Engineer: What is the target?

Analyst: It's a sigma-70 factor from Planctomycetota, possibly just one domain, from the family that directs bacterial RNA polymerase to promoters. The site is a mostly helical surface in the latter part of the chain.

Engineer: The target sequence is: MDGDFQVQVQHCAQRLSQSPEAALAELFDLTAERLVRYAMSVTSSQADAEDALQGAFSRIARRPQLLVAAKLPWSYLLRTVRNEALRILQRNSSQKRLQVPASTVQATPEQQLLQQESSESVRRILKSLPSEQSEVVTLKHWEDLTFAEIAEVLGISQNTVASRYRYAIEKLQRALEGLVR

The starting design, a 70-residue minibinder, is: SRRRRSDDDFDDDDISDSDRALFDVLKVLEDAKNYTKDELIRKLQELISKYNDKSLIRYIRILIKVIEQR

In silico complex, binder last:
């Protein structure tokens, strides 16, 4: 989904005034996968990312008028889920929790071996970025936002977005060079 | 435009093909669990054909070797 996706989000958000329960359910179905993917760039934990999604929708359900009034509802959703993910990280940091392994779908041993090596290398490289840099590259390259839109989601200047992006590129290039001998 | 060698001068238009290709590679590798080994190699080879950056092509060829092997 591309430009149609954000239009669909806007239409669902506009219906919150009239049909809040139905509109919230539709909005969740429309957005959950993409919001969890973004929350993963913040939490690095599937379980925490899913908790952030649930927390974000609980907040929206309590005050749907804030989403209805938002000029860019998709950006508002991304910011809401980000704020919830950050709260979860603060709680986990204060508790020094051990991460619980996420449930995974089993694959054949051959498929797991090949895919684990490639996917694990990429996952390790992406996790080597500070969360703030990982957020910027995820919003840019997976959600196709401009730097100005990313700045709005993160509540930072466009110059800070650009700086985080450039540092992320530098680190990713070094990590790929490390894979090469 | 102003000549500033700071973050203030960098925007979407300054993202090079080399940098965009880097993220194309990462997207392919992130989805690797959904591909067979041969499909993964083919997708990486398509990126070599798409981009003319010699540095990137070298990195992609090395990634293919790592995947093929061992």
């Amino acid at each position: 989904m591309d430009g149609d996706f954000q239009v669909q989000v806007q239409h669902c958000a506009q219906r919150l005034s009239q049909s809040p329960e139905a509109a919230l359910a539709e909005l969740f179905d429309l957005t959950a996968e993409r919001l969890v993917r973004y929350a993963m760039s913040v939490t690095s934990s599937q379980a925490d990312a899913e908790d952030a999604l649930q927390g974000a929708f609980s907040r929206i359900a309590r005050r749907p008028q804030l989403l209805v009034a938002a000029k860019l509802p998709w950006s508002y959703l991304l910011r809401t889920v980000r704020n919830e993910a950050l709260r979860i990280l603060q709680r986990n940091s204060s508790q020094k929790r051990l991460q619980v392994p996420a449930s995974t779908v089993q694959a054949t041993p051959e498929q797991q071996l090949l895919q684990q090596e490639s996917s694990e290398s990429v996952r390790r490289i992406l996790k080597s970025l500070p969360s703030e840099q990982s957020e910027v590259v995820t919003l840019k390259h997976w959600e196709d936002l401009t730097f100005a839109e990313i700045a709005e989601v993160l509540g930072i200047s466009q110059n800070t977005v650009a700086s985080r992006y450039r540092y992320a590129i530098e680190k990713l290039q070094r990590a790929l060079e490390g894979l090469v001998r | 435009s102003r000549r500033r060698r700071s973050d203030d001068d960098f925007d979407d238009d300054d993202i090079s093909d080399s940098d965009r290709a880097l993220f194309d590679v990462l997207k392919v590798l992130e989805d690797a669990k959904n591909y067979t080994k041969d499909e993964l190699i083919r997708k990486l080879q398509e990126l070599i054909s798409k981009y003319n950056d010699k540095s990137l092509i070298r990195y992609i060829r090395i990634l293919i070797k790592v995947i093929e092997q061992r």

Analyst: Every structure and outcome here is computed, with nothing measured at the bench. Each candidate is compared with its parent, the best design up to that point.

Engineer: What's F23L/E30A likely to do to binding?

Analyst: Likely diminish it, the prediction says. In the binder's first helix, Phe23 nestles among the target's Val137, His141, Trp142, Tyr165, Ile169 and Leu172, while Glu30 hydrogen-bonds to Trp142. Leucine may underfill that pocket and alanine can't make the bond, but the candidate has no reliable pose to separate the effects.

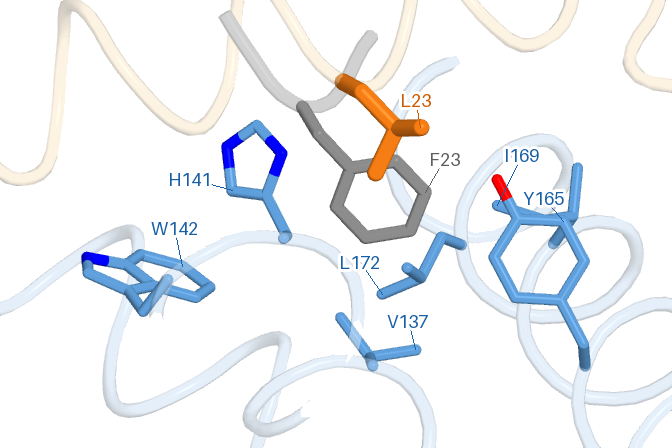
F23L near the target's Val137, His141, Trp142 and Leu172, with the old side chain gray, the new one orange and target residues blue. Each close-up shows one of several predicted models, with close polar atoms joined by dashes; the text goes by what most predictions agree on, which may be fewer bonds.

Engineer: How does L26F/E30K alter recognition of the target?

Analyst: Predicted recognition worsens, and the binder's placement becomes uncertain. Its Leu26 normally rests against the target's Val122 and Leu172, where a ring might be too bulky. Lysine also reverses the charge at 30, so either mutation could be responsible.

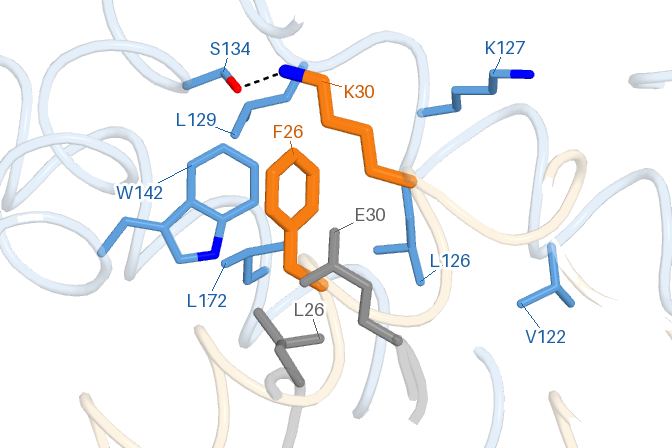
L26F/E30K with the target's Val122, Leu126, Trp142 and Leu172.

Engineer: Good or bad for binding: E30S alone?

Analyst: Neither, by prediction, so the parent stays. The bond to the target's Trp142 goes, but Ser30 touches Val122, and the binder's backbone at 29 and 30 bonds to Ser119. Glutamate seems replaceable here.

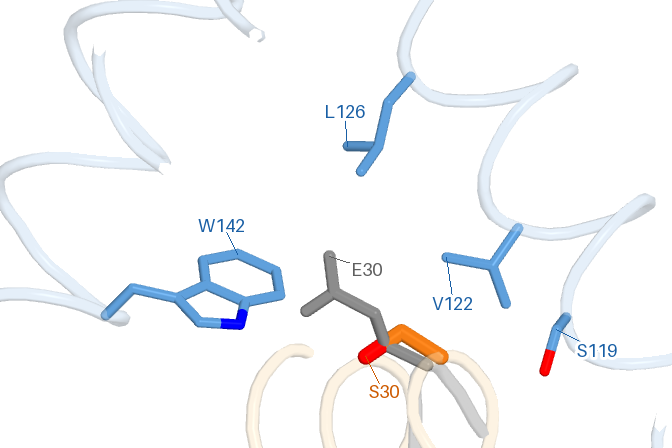
E30S with the target's Ser119, Val122 and Trp142.

Engineer: Does I15V/I67Q compromise binding relative to the parent?

Analyst: No, it's a predicted improvement and becomes the parent. In the loop before the binder's first helix, Val15 keeps isoleucine's contacts with the target's Phe147 and Tyr165 but loses Lys140. Gln67, in the third helix, grazes Ser118, where isoleucine had no lasting contact. The binder's Asp19 also trades its bond to Gln173 for contact with Tyr165. None of this clearly explains the gain.

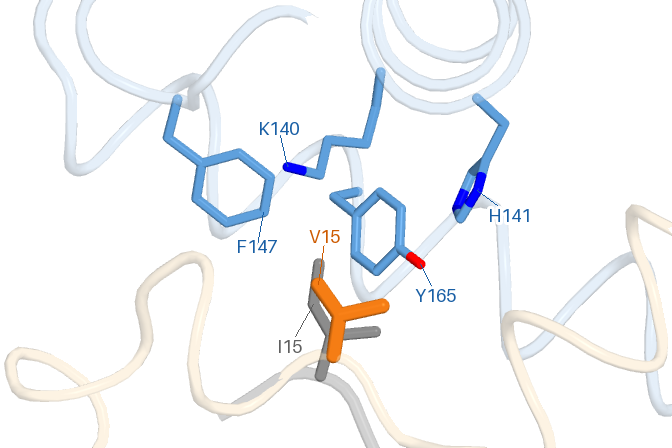
I15V beside the target's Lys140, Phe147 and Tyr165.

Engineer: Does Y59I retain less affinity than the parent?

Analyst: No, it's expected to hold more, and it's carried forward. Tyr59, in the binder's third helix, lies against the target's Leu176, Leu179 and Val180. Isoleucine keeps Leu176 and Val180 and swaps Leu179 for Glu177, while the binder's Leu63 now reaches Val180. A compact aliphatic side chain may let the helix settle closer to this greasy patch.

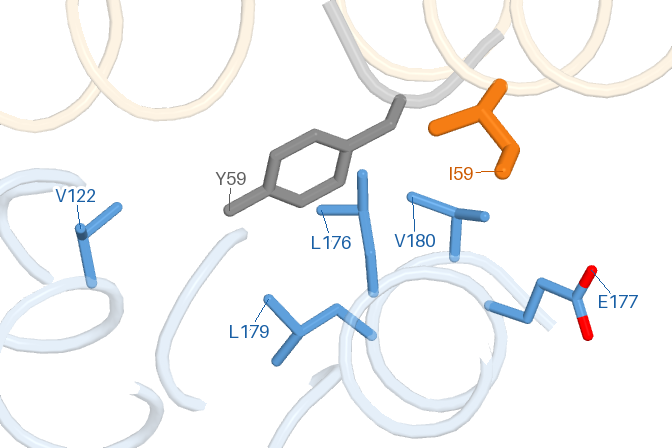
Y59I with the target's Leu176, Glu177, Leu179 and Val180.

Engineer: What's the likely effect of L29V/E30S?

Analyst: Predicted binding is much weaker. In this parent, the binder's Leu29 meets the target's Ser118 and Val122 and shares a backbone hydrogen bond with Ser119; valine keeps only Val122. Ser30 gives up glutamate's salt bridge to Arg37 and bond to Trp142, merely brushing Leu126 and Trp142. Serine is tolerated in the earlier parent, which casts suspicion on valine or on shortening both neighbours together.

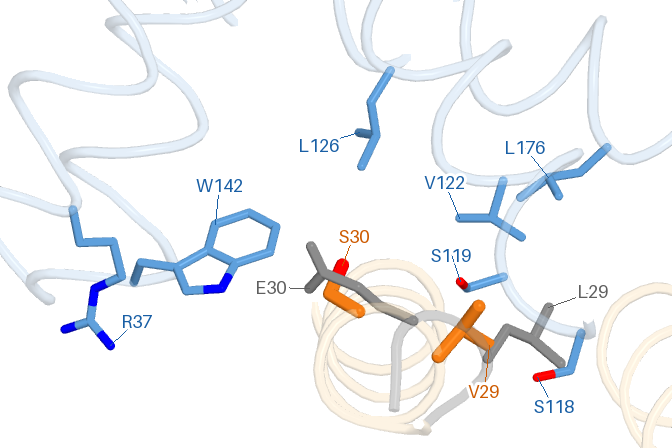
L29V/E30S with the target's Arg37, Ser118, Ser119, Val122 and Trp142.

Engineer: How does recognition change with F10I/L29V?

Analyst: It worsens in the prediction. The binder's loop residue Phe10 lies against the target's Phe147, Ala162 and Tyr165, whereas isoleucine finds no stable partner. Val29 touches Ser119 and Val122 but lacks leucine's backbone bond, and Glu30 loses its bridge to Arg37. Either mutation could contribute.

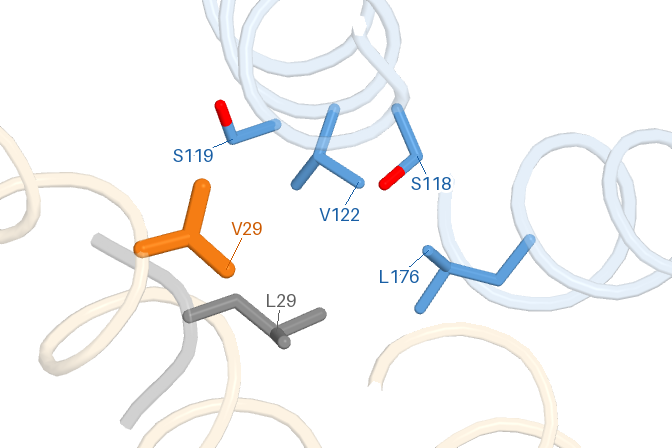
L29V beside the target's Ser118, Ser119 and Val122.

Engineer: Is F23P good or bad for binding?

Analyst: Very bad, as modelled, with no dependable pose. Proline can't reach into the target's pocket between Val137, Trp142 and Leu172 as phenylalanine does. It also lacks a backbone amide hydrogen, so it probably distorts the binder's helix.

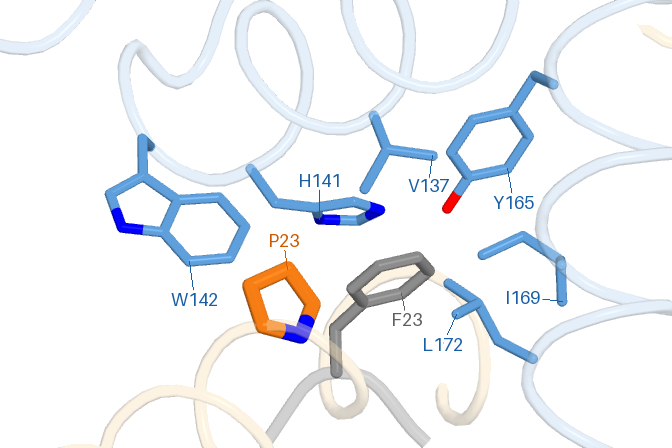
F23P with the target's Val137, His141, Trp142 and Leu172.

Engineer: Does F10K compromise binding?

Analyst: No, it roughly matches the parent in the prediction and isn't kept. Lysine abandons the ring's contacts with the target's Phe147, Ala162 and Tyr165. Those contacts therefore look dispensable, which points toward Val29 as the trouble in F10I/L29V.

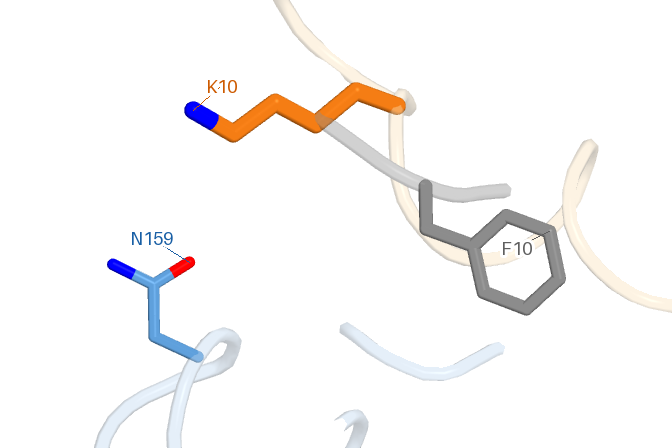
F10K near the target's Asn159, with the old binder laid onto the new pose.

Engineer: Does F23Y retain less affinity?

Analyst: Yes, far less is predicted, and no convincing complex forms. Tyrosine adds only a hydroxyl to the ring that sits by the target's Val137, Ile169 and Leu172. That largely nonpolar pocket presumably lacks either room or a hydrogen-bond partner for it.

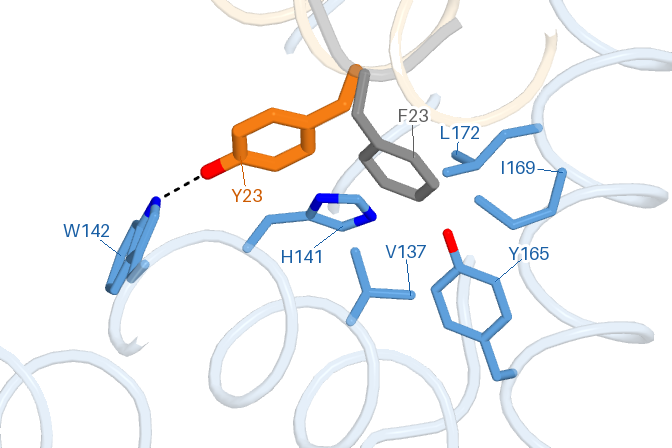
F23Y with the target's Val137, Trp142, Ile169 and Leu172.

Engineer: What's D19Y/L29T likely to do?

Analyst: It's expected to diminish binding sharply, and the pose is unresolved. Asp19, in the binder's first helix, hydrogen-bonds to the target's Tyr165 and touches Ile169, and a large ring may not fit there. Threonine puts a short, branched, polar group where Leu29 covers Val122. I can't apportion the loss.

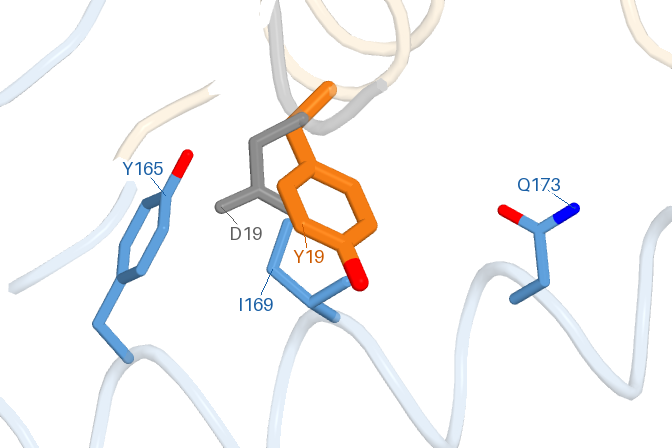
D19Y beside the target's Tyr165, Ile169 and Gln173.

Engineer: How does D9Y/L22Y affect recognition?

Analyst: Predicted recognition is far worse, without a trustworthy placement. The binder's Asp9 is a loop residue with no regular partner, while Leu22 in the first helix leans on the target's Ile169. Crowding at 22 is the more plausible cause, though neither mutation appears alone.

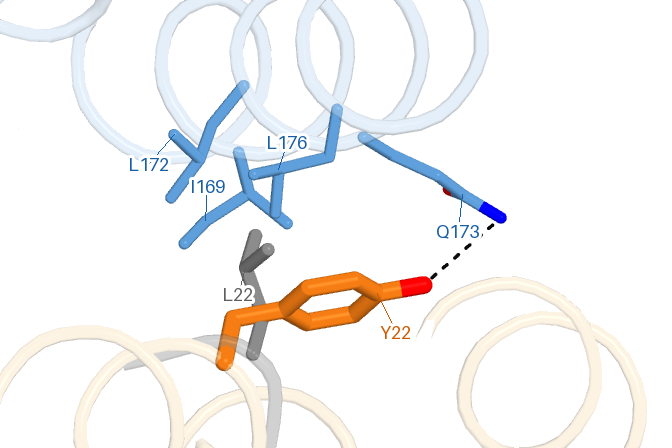
L22Y with the target's Ile169, Leu172, Gln173 and Leu176.

Engineer: Good or bad: D11M?

Analyst: Neither good nor bad in the model, so it isn't adopted. Asp11, in the binder's loop, only skims the target's Phe147. Methionine spreads over Phe147, Gln158, Asn159 and Ala162, but the binder's Phe10 loses Phe147. The neighbours may simply be trading the same surface.

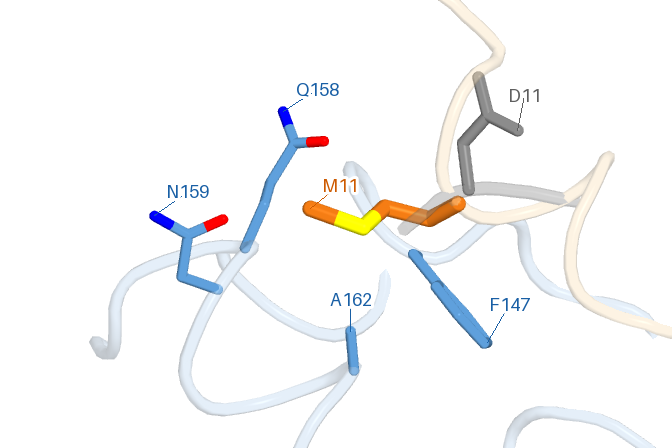
D11M with the target's Phe147, Gln158, Asn159 and Ala162.

Engineer: Does E30L compromise binding relative to the parent?

Analyst: No, predicted binding improves, giving a new parent. Glutamate's salt bridge to the target's Arg37 and hydrogen bond to Trp142 give way to leucine's close contacts with Val122, Arg123, Leu126 and Trp142. Burying this mostly hydrophobic patch appears to be worth more than those polar links.

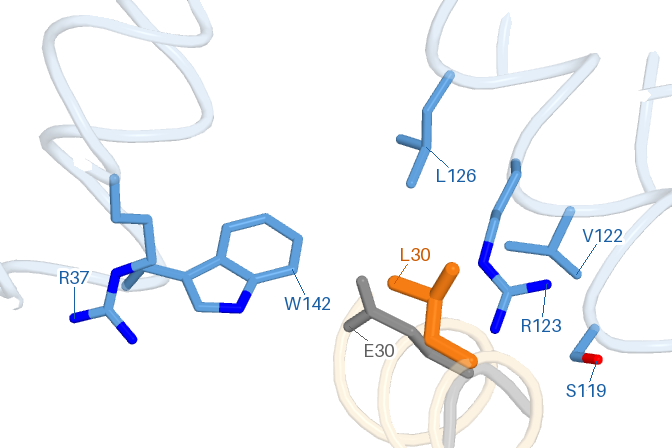
E30L with the target's Arg37, Val122, Arg123, Leu126 and Trp142.

Engineer: Does L29H/R70K retain less affinity?

Analyst: Yes, much less by prediction, with no settled pose. The binder's terminal Arg70 only brushes the target's Gln116 and Glu117, and lysine preserves its charge. That leaves a polar histidine replacing Leu29 against Val122 as the likelier culprit.

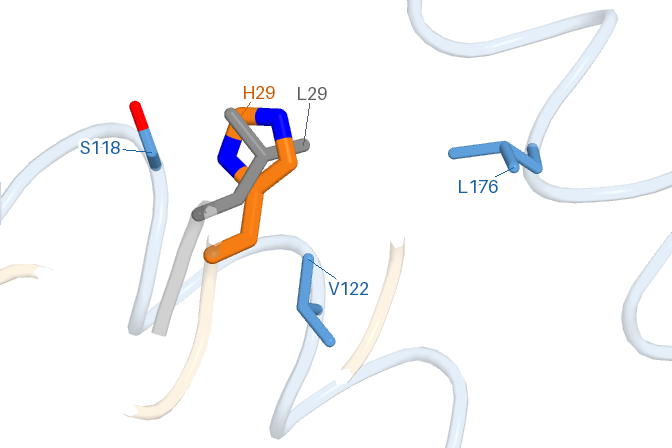
L29H beside the target's Ser118, Val122 and Leu176.

Engineer: What's A32L likely to do to binding?

Analyst: Likely diminish it, as modelled. Ala32, late in the binder's first helix, lightly touches the target's Ser119, while leucine presses against Ser118. The contacts don't show why that hurts, though a small polar serine offers leucine little to bury.

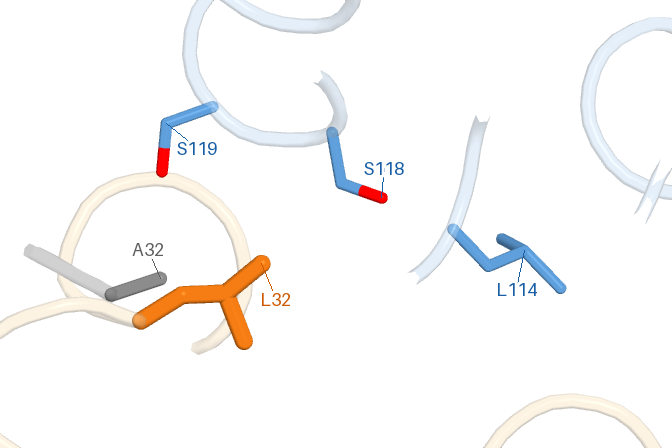
A32L with the target's Leu114, Ser118 and Ser119.

Engineer: How does K27H/I59Y alter recognition?

Analyst: It's predicted to worsen greatly. Lys27, in the binder's first helix, bonds to the backbone of the target's His141 and lies along Trp142; the shorter histidine just grazes Trp142. Tyr59 gains a hydrogen bond to Glu177 but loses Leu176, and the binder's Leu30 slips off Leu126. Tyrosine is already known to rank below isoleucine at 59, so histidine's share is unclear.

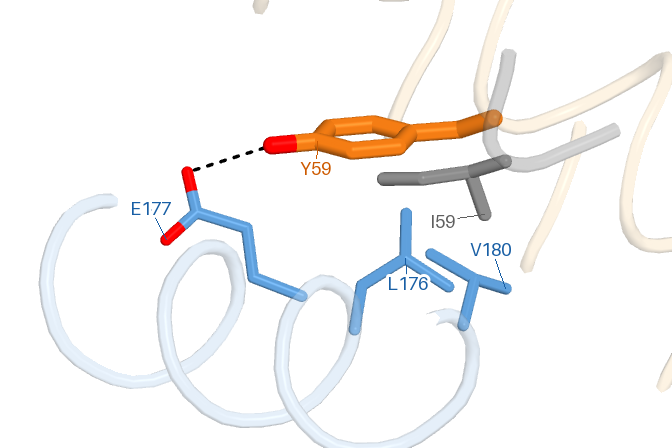
I59Y with the target's Leu176, Glu177 and Val180.

Engineer: Good or bad for binding: F23M/K33E?

Analyst: Good, the prediction says, and both mutations are kept. Flexible, nonpolar Met23 preserves phenylalanine's contacts with the target's Val137, His141, Trp142, Ile169 and Leu172. The binder's Lys33 sits near the like-charged Arg123, whereas Glu33 forms a salt bridge with it and a backbone bond to Ser119. The binder's Leu22 also gains Leu172 and Leu176. The charge reversal is an appealing explanation, but no candidate isolates it.

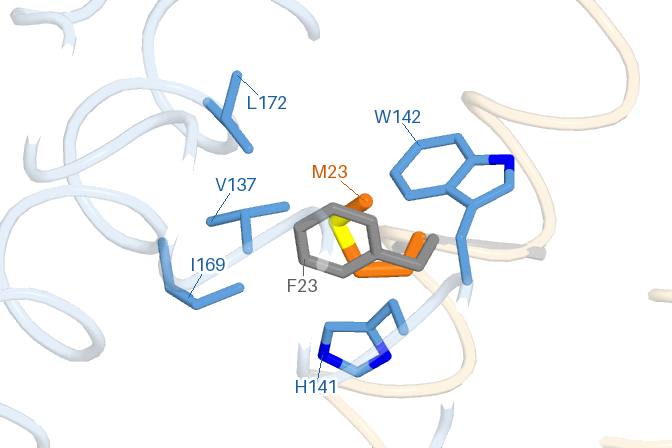
F23M with the target's Val137, His141, Trp142, Ile169 and Leu172.

Engineer: Which design is best overall?

Analyst: That last one, carrying I15V/F23M/E30L/K33E/Y59I/I67Q. It's predicted to bind far better than the start, with a confidently modelled interface. Its sequence is: SRRRRSDDDFDDDDVSDSDRALMDVLKVLLDAENYTKDELIRKLQELISKYNDKSLIRIIRILIKVQEQR

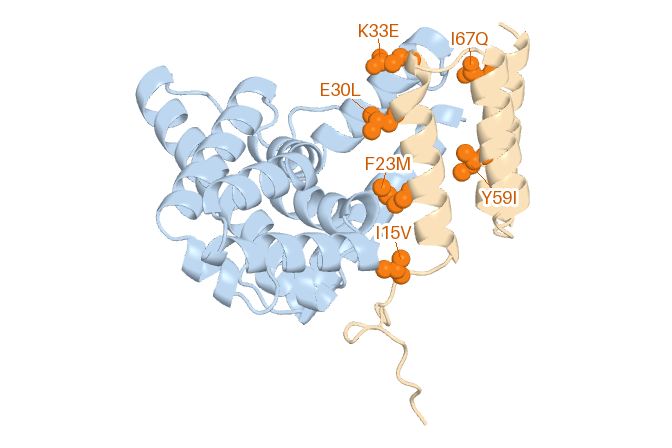
The final complex, with the target pale blue, the binder pale orange and side chains that differ from the start as orange spheres.

Engineer: So what does this target want from a binder?

Analyst: The predictions favor a nonpolar face on the binder's first helix. That means methionine or phenylalanine at 23 for the target's pocket around Val137 and Trp142, and leucines at 22, 26, 29 and 30 along the surface from Ile169 and Leu172 to Val122 and Leu126. On the third helix, isoleucine at 59 suits Leu176 and Val180, supported by Ile62 and Leu63.

Charged residues line the edges of the favored design. The binder's Asp13, Asp19 and Glu33 pair with the target's Lys140, Arg166 and Arg123, respectively, and its Lys27 reaches the His141 backbone. Val15 covers the target's Phe147 and Tyr165, while changes at binder positions 10 and 11 bring no predicted gain.

The predictions argue against proline or tyrosine at 23, tyrosine at 59 and leucine at 32. More tentatively, because these come only in paired mutations, they disfavor leucine at 23, aromatic rings at 19, 22 or 26, histidine at 27, lysine at 30, and shorter or polar side chains at 29.